Student: The target is a DUF59 domain-containing protein from Rhodoplanes.

Target sequence: MDDPHLLMALKDVLDPALGINIVDLGLVERARWTADGIEVEIALPPQCPASTPLLEQTRAVLDRRFPEARAIRIVRTERPWSLDRLTGPGLLALGSTDDDSDDPEPTIEASVLEAPGRSH

Starting minibinder: SLREAMRRFLMALYRAHKNEYPELREVKRRYDNGEISEDEFMIELAKISSKYFPQFSGLLELAKLLNQN

All structures and binding effects here come from computation, and none has been measured.

What does F9V+L59Y do?

Tutor: It is predicted to destabilize the complex greatly. The binder's Phe9, in helix 1, lies against the target's Leu18, Leu25, Trp81, Leu83, Leu86 and Leu94, while valine reaches only Trp81 and Leu94. In helix 4, binder Tyr59 keeps leucine's partners, target Trp81 and Leu83. An underfilled hydrophobic site is a likely cause, though either edit could contribute. The starting design remains the reference.

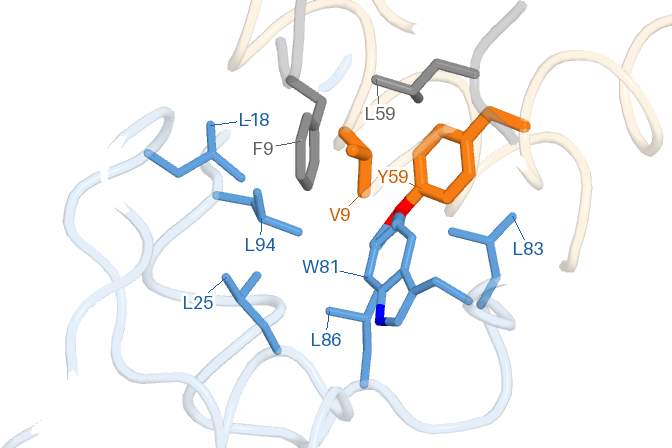
F9V+L59Y near target Leu18, Trp81, Leu83 and Leu94, with old side chains gray, new ones orange and target residues blue. These views use one predicted model apiece and draw its polar contacts as dashes; only those that persist from model to model count as bonds in the text.

Student: What about R8M+F9I?

Tutor: This design scores far below the reference. Methionine cannot make binder Arg8's hydrogen bonds to the backbone of target Leu91 and Gly95, and Ile9 falls short of target Leu18 and Leu25. The binder also shifts, and its Arg15 loses its backbone hydrogen bonds to the target.

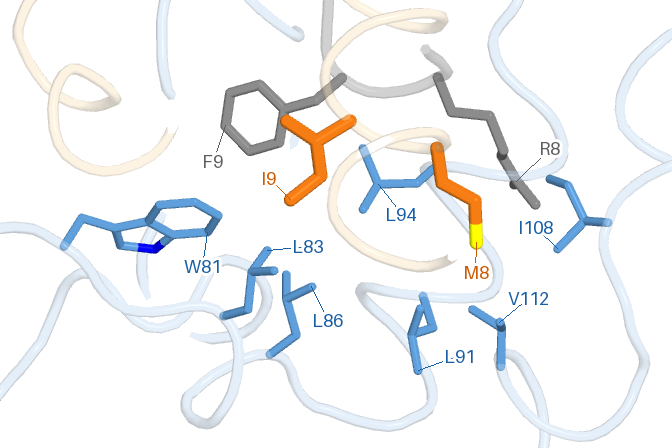
R8M+F9I with target Trp81, Leu83, Leu91 and Leu94.

Student: And I43L+F56Y?

Tutor: The pair is predicted to stabilize the complex, and becomes the reference. In a binder loop, Tyr56 keeps phenylalanine's packing against target Asp15, Leu18, Leu27 and Trp81, and adds a hydrogen bond to Asp15. A hydroxyl suits this polar edge of a hydrophobic patch. Binder position 43, in helix 3, makes no lasting target contact either way, but the gain cannot be assigned to one edit. Binder Lys18 also gains a salt bridge to target Asp102.

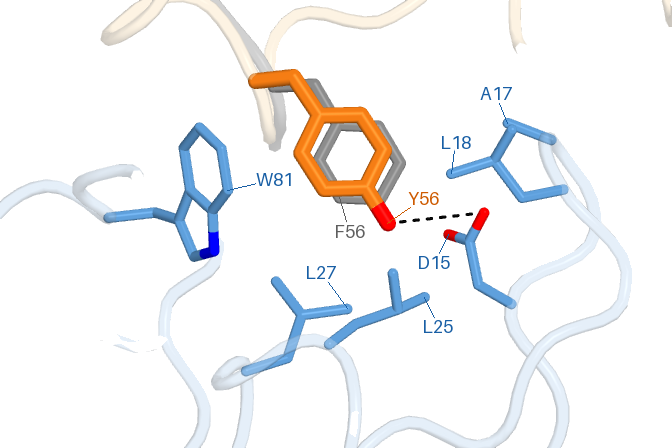
F56Y with target Asp15, Leu18, Leu27 and Trp81.

Student: How does K28R+L59I compare?

Tutor: It scores about level, so the reference stays. In helix 2, binder Lys28 only grazes target Asp100, whereas arginine forms a salt bridge and a backbone hydrogen bond with it. Binder Ile59 keeps target Leu83 but loses Trp81. The effects may cancel, or both may be small.

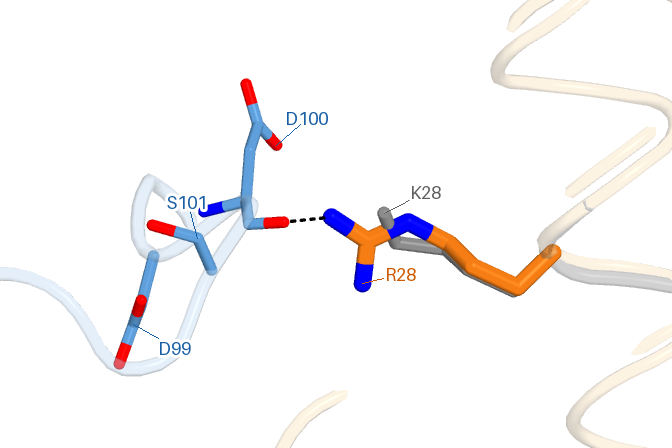
K28R with target Asp99, Asp100 and Ser101.

Student: What happens with A12G?

Tutor: A12G is predicted to destabilize the complex. The methyl group of binder Ala12 rests on target Leu94, while glycine loses that contact and merely brushes target Leu18. Glycine also makes helices less stable, which may add to the cost.

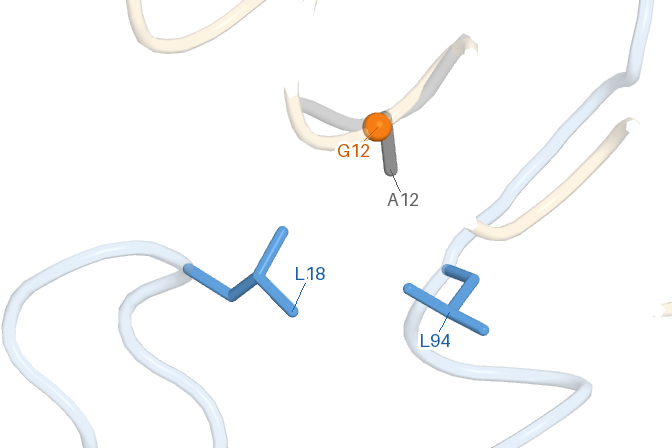
A12G with target Leu18 and Leu94.

Student: And M11I+L59R?

Tutor: That falls far below the reference. Binder Ile11 gains contact with target Thr97, where methionine had no consistent partner. Binder Arg59 leaves target Leu83 and hydrogen-bonds to the backbone of target Leu25 and Gly26. The binder moves, and its Phe9 loses target Leu25 and Leu83. Plausibly, the charge seeks polar partners at the expense of hydrophobic packing.

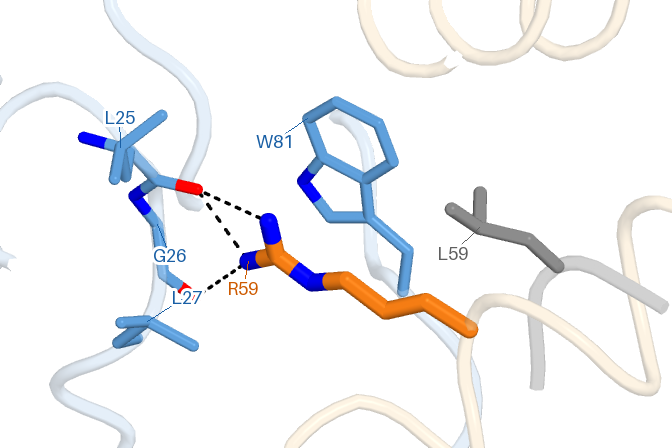
L59R with target Leu25, Gly26, Leu27 and Trp81, the old binder laid onto the new pose.

Student: What does L2I+F9L give?

Tutor: A design that scores below the reference. Binder Ile2 touches target Leu83 just as leucine does, but of Phe9's target partners, binder Leu9 retains only Trp81 and Leu94. As with valine and isoleucine, an aliphatic side chain seems unable to cover what the ring covers.

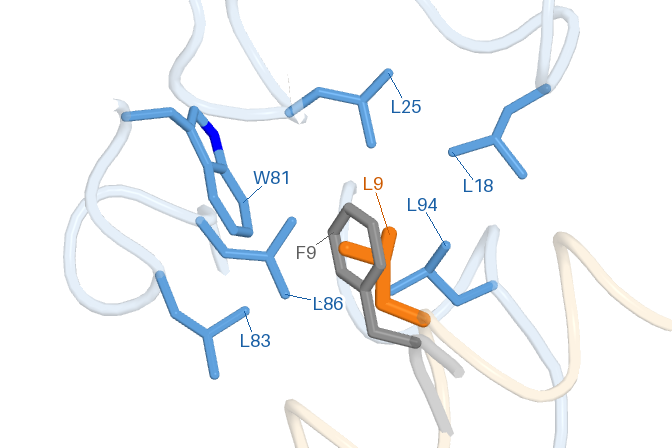
F9L with target Leu18, Leu25, Trp81, Leu83, Leu86 and Leu94.

Student: How about R15L?

Tutor: Predicted stability is essentially unchanged, and the edit is not kept. Binder Arg15 hydrogen-bonds to the backbone of target Leu94 and Ser96, while leucine sits against target Asp98 instead. Binder Arg8 also loses target Leu91. These contacts appear dispensable, perhaps because exposed hydrogen bonds compete with water.

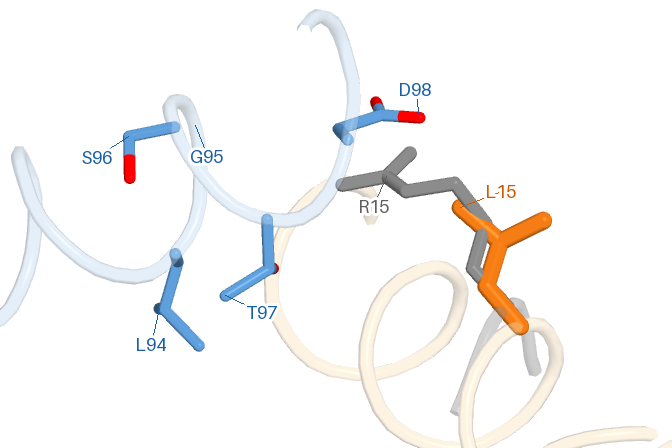
R15L with the target stretch from Leu94 to Asp98.

Student: And L13E+Y31F?

Tutor: Together they are predicted to destabilize the complex. Binder Leu13 packs against target Leu18, which glutamate hardly reaches, and the salt bridge from binder Lys18 to target Asp102 disappears. Binder position 31 has no regular target contact before or after. A carboxylate is probably a poor neighbor for leucine, although Y31F could affect the binder's own fold.

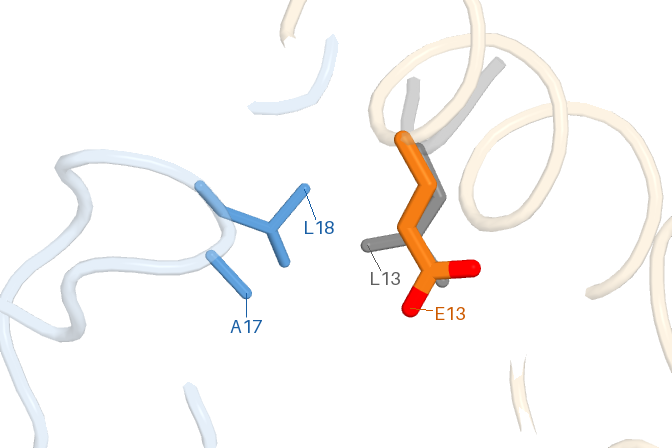
L13E with target Ala17 and Leu18.

Student: What does A5P do?

Tutor: It scores above the reference and replaces it, so A5P joins I43L and F56Y. Binder Pro5 rests on target Leu83, as alanine does. Binder Arg8 gains contact with target Leu94, while the salt bridge to target Asp102 is lost. The contacts do not clearly explain the gain. Proline may offer more nonpolar surface or stiffen the beginning of helix 1.

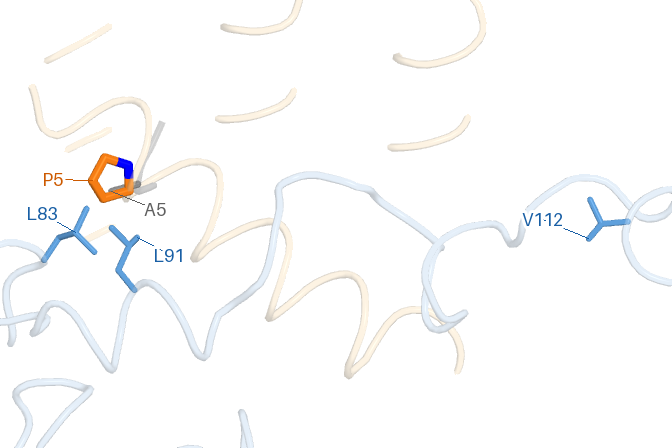
A5P with target Leu83, Leu91 and Val112.

Student: What about M6A+Y56F?

Tutor: The result is about even with the reference, which stays. Binder position 6 only skims target Leu83 in either form. Binder Phe56 gives up the hydrogen bond to target Asp15 but keeps the ring's packing. Unless M6A compensates, that bond adds little here, which cautions against crediting it with the earlier gain.

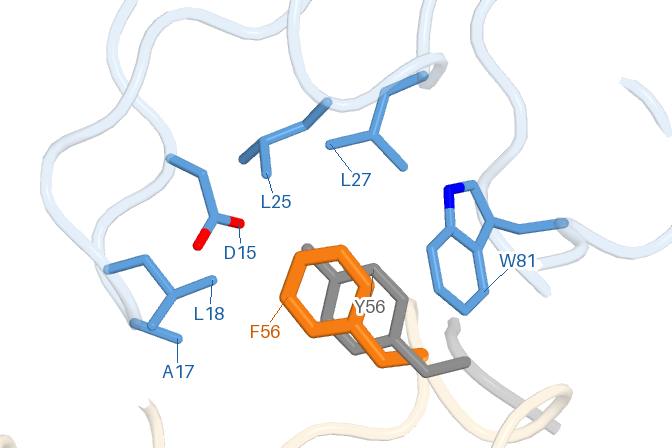
Y56F with target Asp15, Leu18, Leu27 and Trp81.

Student: And Y14F?

Tutor: It neither stabilizes nor destabilizes the predicted complex appreciably, and is left out. Binder Tyr14 only grazes target Asp99, and phenylalanine has no persistent contact, so the hydroxyl seems to contribute little.

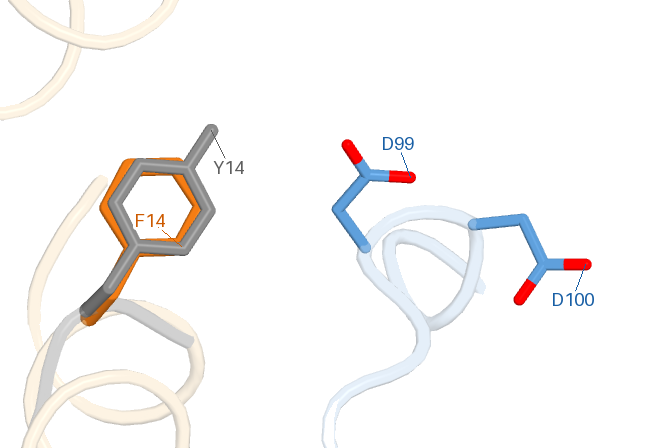
Y14F with target Asp99 and Asp100.

Student: How does L2N+L59D fare?

Tutor: The prediction is a strongly destabilized complex. Binder Leu2 now lies against target Asp84, a contact asparagine loses. Binder Asp59 stays beside target Trp81 and Leu83 and hydrogen-bonds to the latter's backbone, but binder Leu62 loses target Leu83 and binder Phe9 loses target Leu25. Shielding a charge from water probably costs more than the new bond repays.

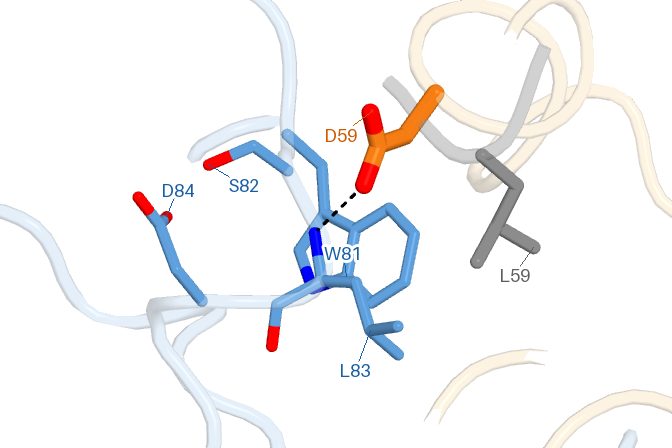
L59D with target Trp81, Ser82, Leu83 and Asp84.

Student: What about L13M+Y56L?

Tutor: It scores far below the reference, and its placement on the target is too uncertain to describe new contacts. In the reference, binder Leu13 and Tyr56 both touch target Leu18. Changing both and removing the ring may undo that patch, but this is a guess.

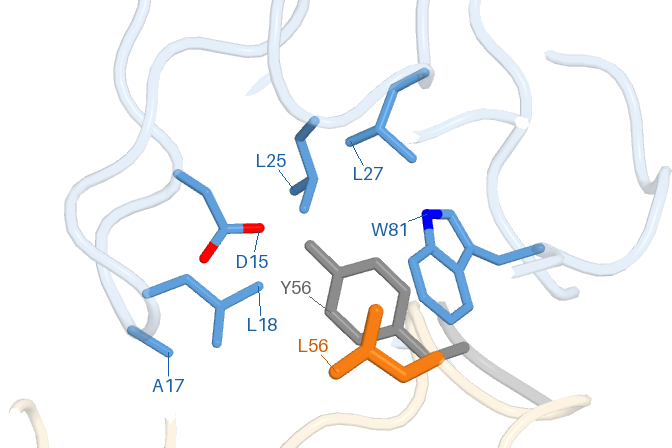
Y56L with target Asp15, Leu18, Leu27 and Trp81.

Student: And K28E+L59K?

Tutor: A large destabilization is predicted. In this reference, binder Lys28 forms a salt bridge with target Asp99, so glutamate puts like charges together. Binder Lys59 leaves target Leu83 and hydrogen-bonds to the backbone of target Ala43, while binder Phe9 loses target Leu25, Leu83 and Leu94. Both the repulsion and the disturbed packing could contribute.

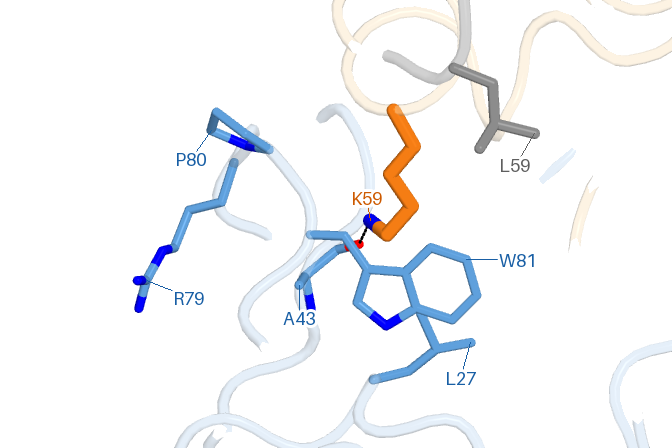
L59K with target Leu27, Ala43 and Trp81, the old binder laid onto the new pose.

Student: What does A12W+H17M do?

Tutor: The design lands far below the reference. Binder Trp12 keeps alanine's partner, target Leu94, adds target Leu18, Ile20 and Thr97, and hydrogen-bonds to the backbone of Leu18. However, binder Met17 lacks histidine's hydrogen bond to the backbone of target Ala17, and binder Arg7 and Met11 lose target Thr97. The bulky ring may displace this part of the target, though H17M could also be responsible.

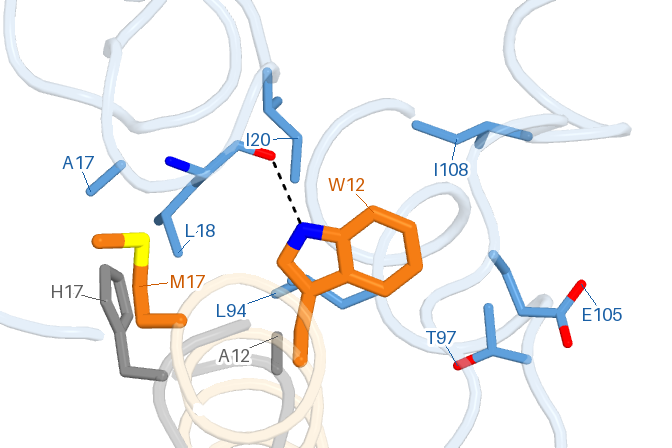
A12W+H17M with target Ala17, Leu18, Ile20, Leu94 and Thr97.

Student: How about R8Y+Q55R?

Tutor: It scores much like the reference and is not adopted. Binder Tyr8 keeps contact with target Leu91 but loses arginine's backbone hydrogen bonds. In the binder loop, Arg55 replaces glutamine's hydrogen bond to target Asp15 with a salt bridge and loses target Cys48. A gain at one site may offset a loss at the other.

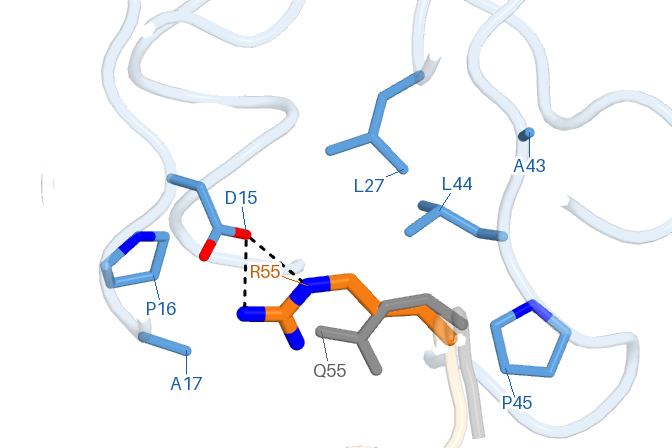
Q55R with target Asp15, Leu44 and Pro45.

Student: And L2Y?

Tutor: Predicted stability hardly moves, so the reference holds. Binder Tyr2 keeps leucine's contact with target Asp84 and adds target Leu83, which binder Leu59 no longer touches. This position seems to have room for a ring without benefiting from it.

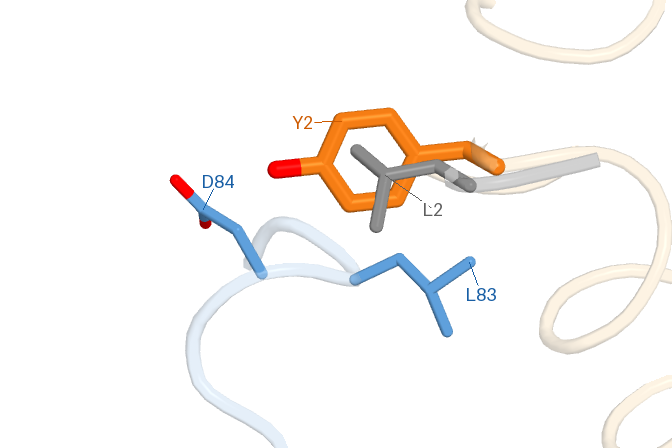
L2Y with target Leu83 and Asp84.

Student: Which design is best overall?

Tutor: The one carrying A5P+I43L+F56Y. It scores far above the starting design, and its interface is predicted with confidence.

Final sequence: SLREPMRRFLMALYRAHKNEYPELREVKRRYDNGEISEDEFMLELAKISSKYFPQYSGLLELAKLLNQN

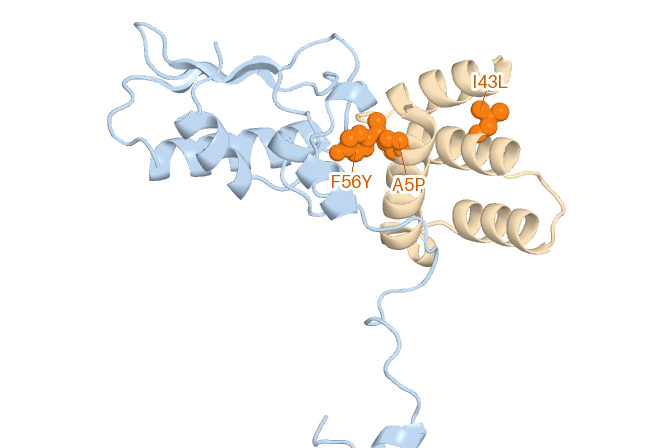
The final complex, with the target pale blue, the binder pale orange and side chains that differ from the start as orange spheres.

Student: What does this target want from a binder?

Tutor: The predictions favor close hydrophobic packing on the target's Leu18, Trp81, Leu83 and Leu94. On the binder, that means phenylalanine at 9, an aromatic ring at 56, leucine at 13, and leucine or perhaps isoleucine at 59. Alanine is favored at 12 and proline at 5, the clearest cases because each position has an edit made alone.

Around that patch, the predictions suggest a hydrogen-bond donor or positive charge at binder 55 for target Asp15, histidine at 17 for the backbone of target Ala17, and a positive charge at 28 for target Asp99 and Asp100. Binder positions 2, 14 and 15 tolerate the single edits tried.

The predictions argue against aliphatic residues at binder 9, glycine or tryptophan at 12, leucine at 56, glutamate at 13 or 28, and tyrosine or any charge at 59, though most of that evidence comes from paired edits. Extra hydrogen bonds do not appear to repay disturbed hydrophobic packing.